Designing a minibinder against an archaeal dihydroneopterin aldolase

The target is dihydroneopterin aldolase from Archaea, an enzyme of pterin biosynthesis. The site spans strands, loops and short stretches of helix, and offers a mix of acidic side chains, exposed backbone, aromatic rings and small hydrophobic patches.

Target sequence: MAYTIGLEGYEVHATHGWFDHELERTQPFVVDVTVVTASAGATQLDATVNYADLQGAVDAVLLESEQPYRLLEAMVDAILDRLMATPGVAKATVRIAKPEAPLPHPGGCPWVEASRATEAEP

Starting binder, a helical design of 75 residues: GEAERELLASLTPQEFARRAQKIHLALIARARARGGTPEAAEEVFQELSPDDKAIFRRLVEQNGPEMILRALARR

Here is the predicted structure of the unmutated complex.
């Protein structure tokens, strides 16, 4: 039996971005993650990705990386890399928004979203 | 004070963000255990070590106090 497990609205204050001032001062990043599980036949303890694993993947990229990221796309890709390497994950979707991004005009909340799935189809 | 300024100056932005986020998450969790009110968050803040207070205060200065209210409301 496959399940969808998600982490919605995880706000992380970190120092990433294209402009140098974004690397020197925290700003909020709002992360949404969903994962579809790969297996229904294993015990729930071993086969089920838990939501703490989702937060861990986000933290590893946004807070624990040795170098800041310039692009949201790279951050999304890095989180997806970690999620897809996690046992029991068949598909993952990651979205990162920058609600306080420096935009040319007031308003708007830019975001990037991407998905990956295993090569093995159901 | 001066000790707090020296601490903050000693941290790279990445080190600051990592420590500040851990403090923020722990503060929110502790405030929720006490009813999840802004008053509970203030009580938890007062219990932080001087170093953790300085770090968390800077985080709030950078991002605004609404950060705390949003975190309390989301769960």

All structures and outcomes here are computed predictions, plausible but unverified by measurement.

At the start, the binder's helix 2 meets the target through Pro13, Phe16, Arg18, Gln21 and Leu25. Its helix 4 contributes Leu59, Gln62 and Asn63, its helix 5 adds Met67 and Arg70, and its tail supplies Arg74. Every substitution is made in the binder. Each variant is built on and compared with the incumbent, the best design so far.

Is Leu25→Arg expected to be affinity-enhancing or affinity-reducing?

Result: Expected to be neither, so the starting design remains the incumbent. On helix 2, leucine rests against target Tyr10. Arginine instead hydrogen-bonds to Tyr10 and forms a salt bridge with target Asp59. Nearby, binder Gln21 gains packing against target His13 but loses its hydrogen bond to the backbone of target Glu11. The gains and losses may cancel.

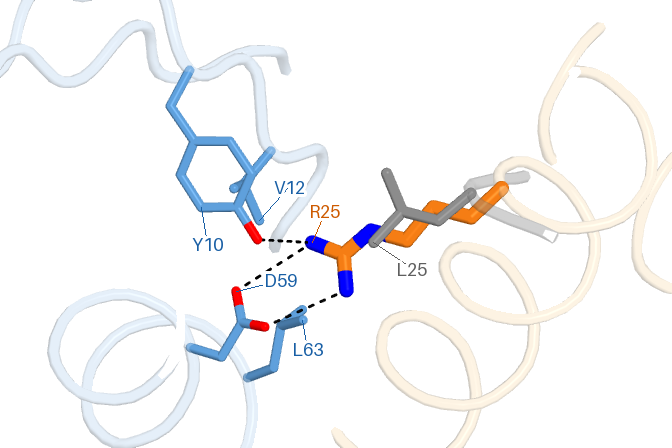
Leu25→Arg, with the old side chain in gray, the new one in orange, and target Tyr10, Val12, Asp59 and Leu63 in blue. Each close-up shows one of several predicted models, with close polar atoms joined by dashes; the description keeps to bonds found in a majority of the models.

What is the expected affinity change for the variant with Gln14→Ile and Met67→Phe?

Result: A decrease, and neither is kept. Gln14 on helix 2 grazes target Thr15 and Pro68, while Met67 on helix 5 lies against target His13. The variant cannot be placed reliably, so its contacts are unknown. A branched isoleucine or a rigid ring may fit less well than the flexible chain it replaces.

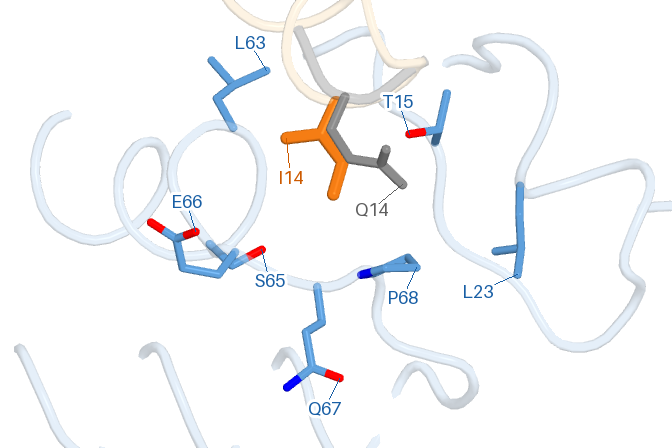
Gln14→Ile near target Thr15, Ser65 and Pro68.

Is the binder predicted to bind better with Ala17→Gly and Arg18→Glu?

Result: No, far worse, and the incumbent stands. On helix 2, Ala17 lightly touches target His13, Ala14, Thr26 and Leu63, and Arg18 hydrogen-bonds to the backbone of target Leu63. No dependable complex emerges. Glycine could loosen the helix, and glutamate, unable to donate that hydrogen bond, could also be repelled by target Glu64.

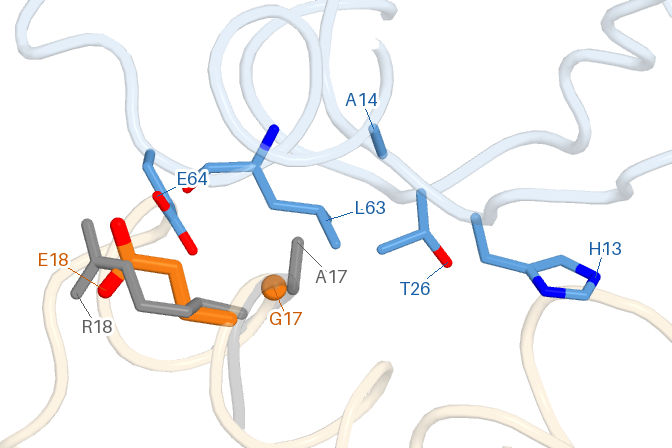
Ala17→Gly and Arg18→Glu laid onto the earlier design's pose, near target His13, Leu63 and Glu64.

True or false: Gln62→Glu would boost the binder's predicted affinity.

Result: True, predicted affinity goes up, and this variant becomes the incumbent. On helix 4, glutamate preserves glutamine's packing against target Arg25 and its hydrogen bonds to the backbone and side chain of target Thr26, although a backbone hydrogen bond to target Arg25 drops out. No new contact explains the gain. The negative charge may suit the neighbouring arginine, even without a modelled salt bridge.

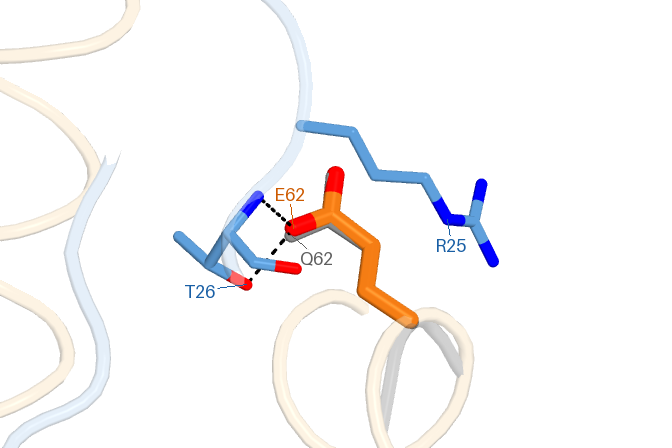
Gln62→Glu beside target Arg25 and Thr26.

Is Glu62→Ser expected to enhance or reduce affinity?

Result: Expected to reduce it greatly, so Glu62 stays. With serine, the binder has no well-defined position on the target. The short, uncharged side chain probably cannot lie along target Arg25 and reach target Thr26 as glutamate and glutamine both do.

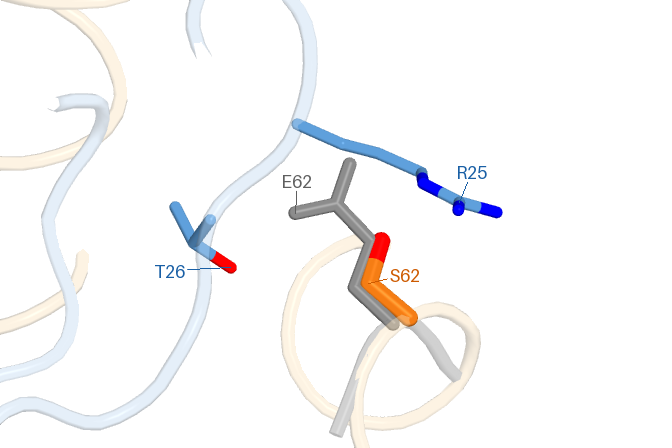
Glu62→Ser beside target Arg25 and Thr26.

What affinity change is expected from Leu59→Ser with Met67→Leu?

Result: A large decrease, and both are discarded. Leu59 on helix 4 and Met67 on helix 5 both press against target His13, and Leu59 also meets target Thr26. The variant's binding geometry is uncertain. Serine removes nonpolar surface and leucine alters the shape at position 67, so either may disturb the packing around the histidine.

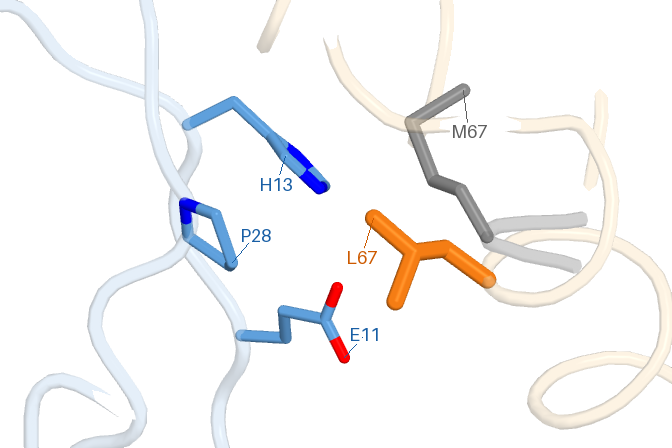
Met67→Leu laid onto the earlier design's pose, near target Glu11, His13 and Pro28.

Does modelled binding improve with Gln14→Met and Asn63→Trp?

Result: No, it is predicted to be far worse, and the incumbent holds. Binder Gln14 makes only glancing contacts, whereas Asn63 on helix 4 sits against target His13 and hydrogen-bonds to target Thr26. Crowding by the much larger tryptophan is a plausible cause, but the variant has no trustworthy pose and the methionine may share the blame.

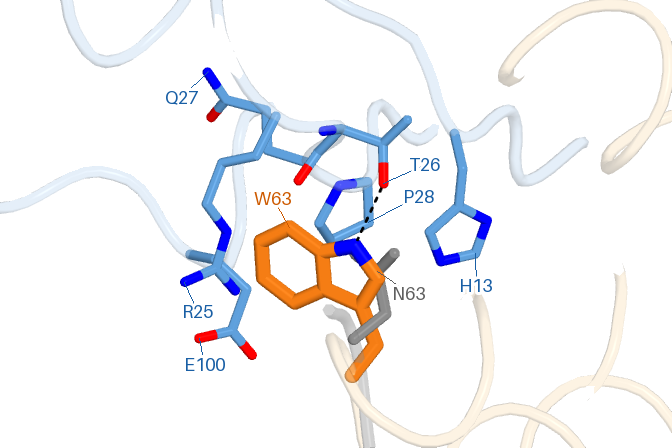
Asn63→Trp among target His13, Thr26, Gln27 and Pro28.

True or false: Arg18→Val with Gln21→Leu would raise predicted affinity.

Result: False; predicted affinity falls steeply, and neither is adopted. In this incumbent, Arg18 only brushes target Leu63 and Glu64. Gln21, a turn further along helix 2, packs against target Val12 and Leu63 and hydrogen-bonds to the target's Glu11 backbone and His13 backbone and side chain. Leucine's side chain cannot form such bonds, which may help explain why no convincing complex appears.

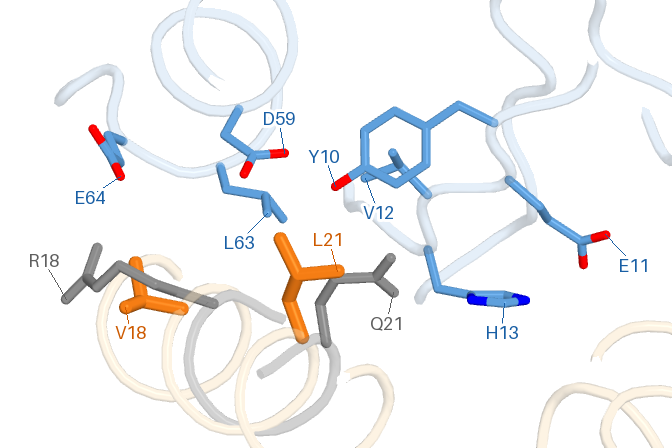
Arg18→Val and Gln21→Leu laid onto the earlier design's pose, near target Glu11, Val12, His13 and Leu63.

Are Pro13→Gln and Ala17→Thr together expected to be affinity-enhancing or affinity-reducing?

Result: Expected to be strongly reducing, so both are dropped. Early in helix 2, Pro13 nestles against target Thr15, Leu23 and Glu24, and Ala17 lies close to target His13 and Ala14. The new contacts cannot be established. Glutamine may lose the compact fit of the proline ring, and threonine's branch may crowd the interface or strain the helix.

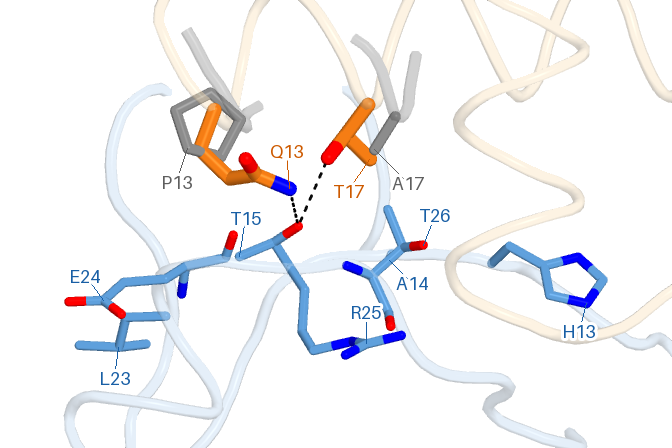
Pro13→Gln and Ala17→Thr near target His13, Thr15, Leu23 and Glu24.

What is the expected affinity change with Gln14→Arg and Leu25→Arg?

Result: An increase, and both join the incumbent. Where Gln14 merely skims the surface, Arg14 hydrogen-bonds to the backbone and side chain of target Ser65 and lies against target Gln67 and Pro68. Binder Arg25 replaces a faint touch on target Tyr10 with a hydrogen bond and forms a salt bridge with target Asp59. Binder Arg18 gains packing against target Glu64, while binder Gln21 loses its bond to the target's Glu11 backbone. Since Leu25→Arg alone is neutral in the starting design, Arg14 may drive the gain, though the two could cooperate.

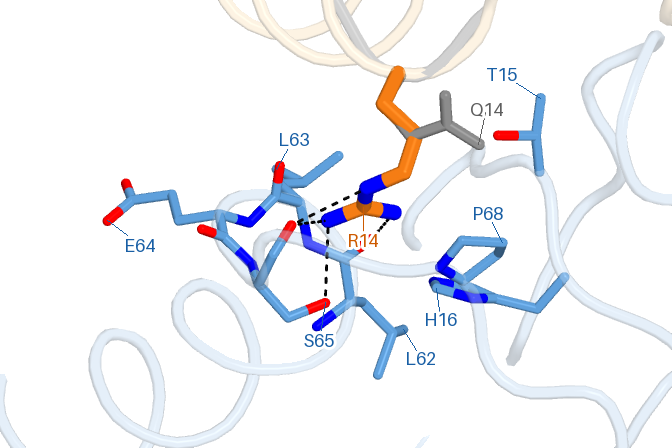
Gln14→Arg near target Glu64, Ser65 and Pro68.

Is the binder predicted to hold the target better with Ala33→Glu and Phe56→Tyr?

Result: Yes, better, and both are carried forward. Neither position 33 on helix 2 nor position 56 on helix 4 touches the target consistently, before or after, so contacts do not explain the result. These more polar side chains might act through the binder's own fold or charge.

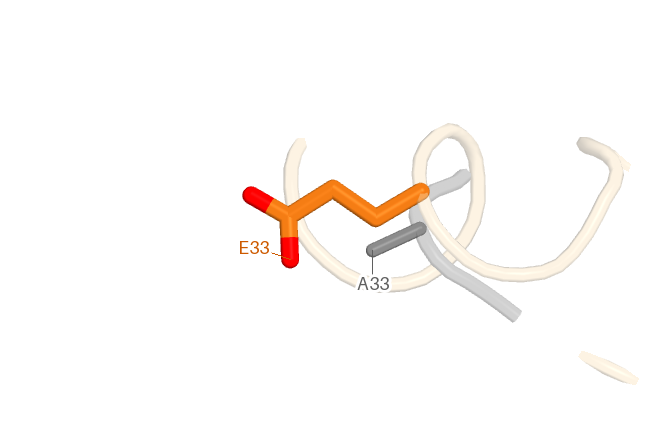
Ala33→Glu, with no target residue close enough to be drawn.

True or false: Arg14→Ser with Gln21→Ser would strengthen predicted binding.

Result: False; predicted affinity goes down, and the incumbent is unchanged. Ser14 gives up arginine's hold on target Ser65, Gln67 and Pro68 and just grazes target Thr15. Ser21 still meets target Leu63 but loses glutamine's packing against target Val12 and its hydrogen bonds to target His13. Serine is polar, but seems to lack the reach.

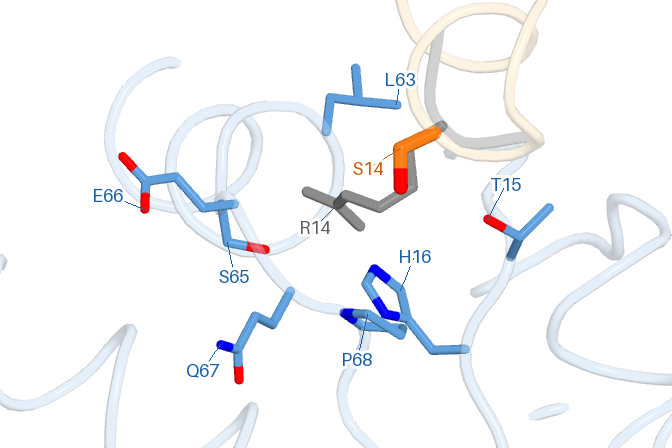
Arg14→Ser near target Thr15, Ser65, Gln67 and Pro68.

Is Leu59→Thr expected to be affinity-enhancing or affinity-reducing?

Result: Expected to be sharply reducing, so Leu59 stays. Leucine extends from helix 4 to target His13 and Thr26, whereas threonine makes no lasting contact. Binder Gln21 also loses its hydrogen bond to the side chain of target His13. This lone substitution suggests that leucine's hydrophobic bulk both covers the histidine and helps position it for other partners.

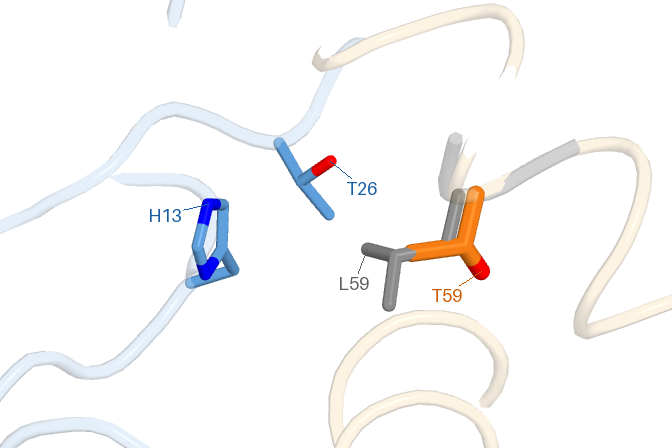
Leu59→Thr beside target His13 and Thr26.

What is the expected affinity change for the Met67→Tyr variant?

Result: A large decrease, and Met67 is retained. Methionine fits against target His13, but with tyrosine the model finds no reliable arrangement. A slender, flexible chain probably suits this spot better than a rigid ring. The earlier phenylalanine and leucine variants agree with a preference for methionine, although each carries a second substitution.

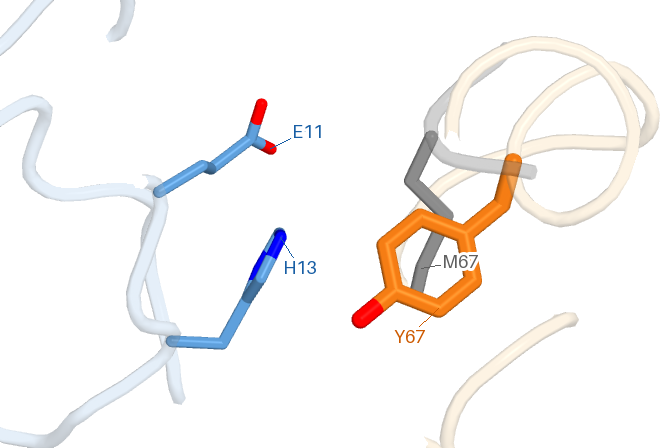
Met67→Tyr beside target Glu11 and His13.

Is the binder expected to bind better with Ala17→Trp?

Result: No, far worse, so Ala17 remains. Alanine's light contacts with target His13, Ala14, Thr26 and Leu63 give way to an unresolved interface. Its methyl group probably marks a place where helix 2 comes close to the target, leaving too little room for an indole ring. Light contact need not mean there is a cavity to fill.

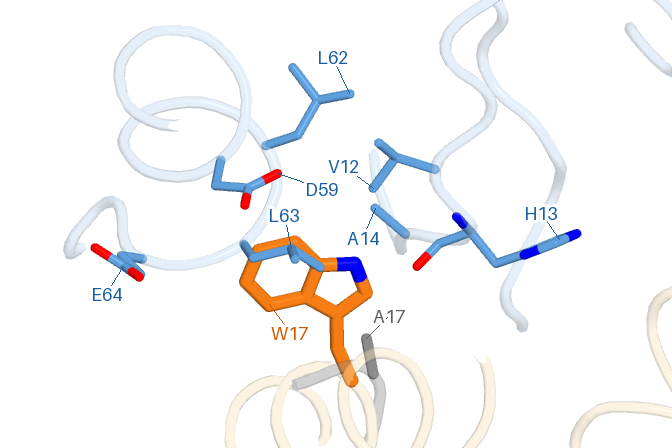
Ala17→Trp laid onto the earlier design's pose, near target Val12, His13, Ala14 and Leu63.

True or false: Arg25→Thr with Arg74→Tyr would boost the binder's computed affinity.

Result: False; computed affinity drops greatly, and both arginines stay. Binder Thr25 loses the hydrogen bond to target Tyr10 and the salt bridge with target Asp59. In the binder's tail, Arg74 touches target Gly9 and bonds to its backbone; Tyr74 bonds to the backbone of target Glu8 instead and packs against both residues. Binder Gln21 regains its bond to the target's Glu11 backbone. Losing the salt bridge and positive charge near an acidic surface may outweigh these gains, but neither substitution is tested alone.

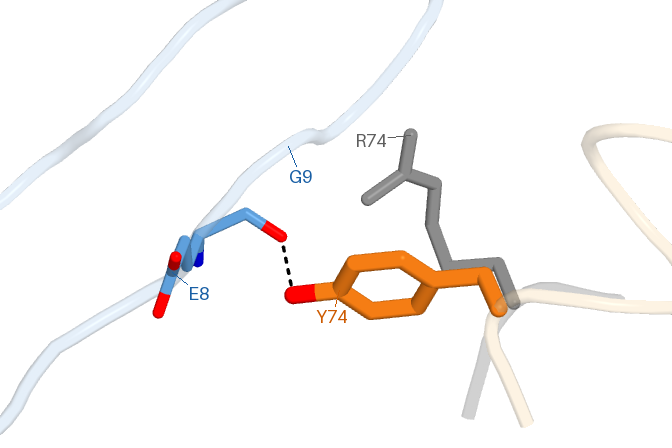
Arg74→Tyr beside target Glu8 and Gly9.

Are Arg14→Gln and Asn63→Ala together expected to enhance or reduce affinity?

Result: Expected to reduce it greatly, and neither is kept. Gln14 only skims the target loop around Ser65 that arginine grips. Ala63 loses asparagine's hydrogen bond to target Thr26 and scarcely reaches target His13 and Glu100. Elsewhere, binder Pro13 loses packing against target Glu24, binder Leu59 leaves target Thr26, and binder Gln21 loses its bond to the target's His13 side chain. Together the substitutions appear to loosen the wider interface.

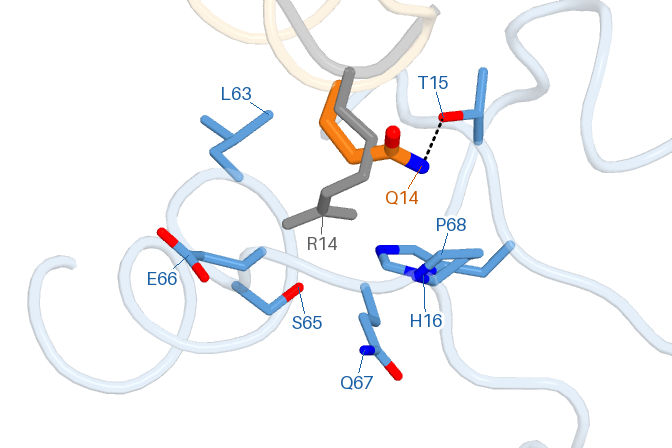
Arg14→Gln near target Thr15, Ser65, Glu66 and Pro68.

What affinity change is expected from Glu62→Met with Asn63→Val?

Result: A large decrease, leaving the incumbent in place. The original helix 4 neighbours both hydrogen-bond to target Thr26, with Glu62 also against target Arg25 and Asn63 against target His13. The variant cannot be positioned with confidence. Its nonpolar side chains would probably leave the threonine short of hydrogen-bond partners.

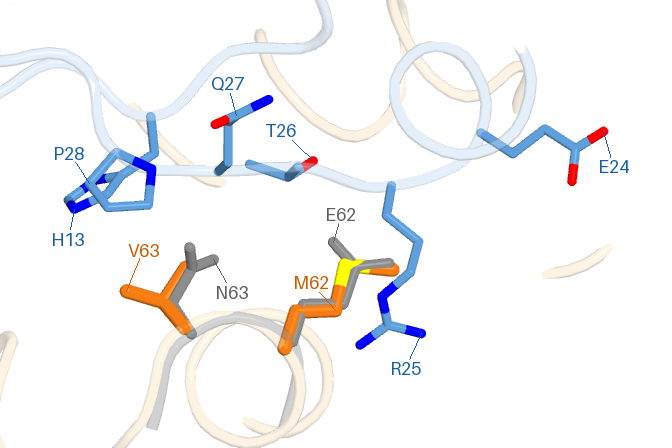
Glu62→Met and Asn63→Val near target His13, Arg25 and Thr26.

Does predicted binding improve with Asn63→Val and Arg74→Leu?

Result: No, it is predicted to be far worse, and both are rejected. No reliable complex is obtained. Valine cannot reproduce asparagine's hydrogen bond to target Thr26, nor leucine arginine's bond to the backbone of target Gly9. Every variant that replaces binder Asn63 fares far worse, which points to that position without isolating it.

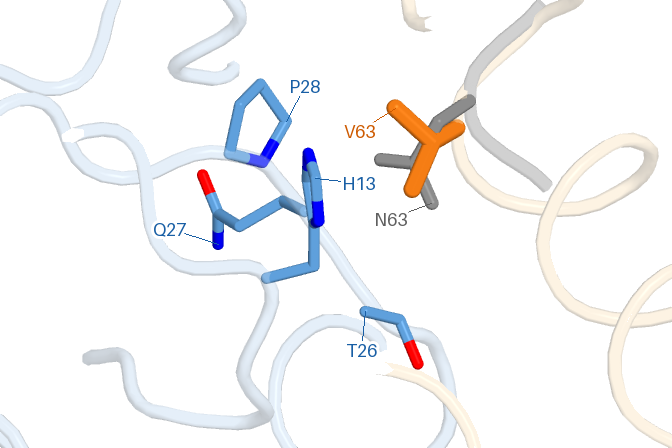
Asn63→Val among target His13, Thr26, Gln27 and Pro28.

The best design overall carries Gln14→Arg, Leu25→Arg, Ala33→Glu, Phe56→Tyr and Gln62→Glu, and is predicted to bind far better than the starting design.

Final sequence: GEAERELLASLTPREFARRAQKIHRALIARARERGGTPEAAEEVFQELSPDDKAIYRRLVEENGPEMILRALARR

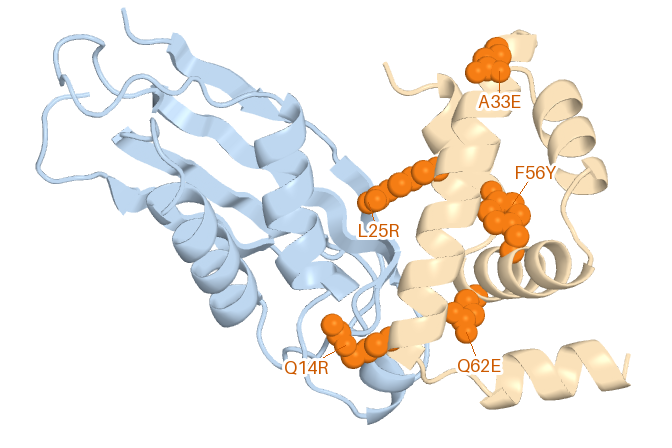
The whole final complex, with the target in pale blue, the binder in pale orange, and side chains that differ from the start as orange spheres.

The predictions favor a binder that surrounds target His13 and Thr26 with close packing and hydrogen bonds. Single substitutions give the clearest evidence, supporting a small alanine at binder position 17, a hydrophobic leucine at 59, a flexible methionine at 67 and a long polar side chain at 62, preferably glutamate beside target Arg25. Paired substitutions suggest keeping the binder's hydrogen-bonding amides, Gln21 and Asn63, and its compact Pro13.

Around this center, the predictions favor long, positively charged binder side chains: Arg14 reaching the target loop from Ser65 to Pro68, Arg25 meeting target Tyr10 and Asp59, and Arg18 and Arg74 bonding to exposed target backbone. Their individual contributions are less certain. Binder Glu33 and Tyr56 are favored as a pair despite having no steady contact, while the contacts of binder Phe16 with target Thr26 and binder Arg70 with target Glu11 persist untested.

The predictions argue against bulky rings at binder positions 17 and 67 and short side chains at 59 and 62. More tentatively, they also argue against nonpolar replacements at 21 and 63, and against removing positive charge that faces the target's acidic surface.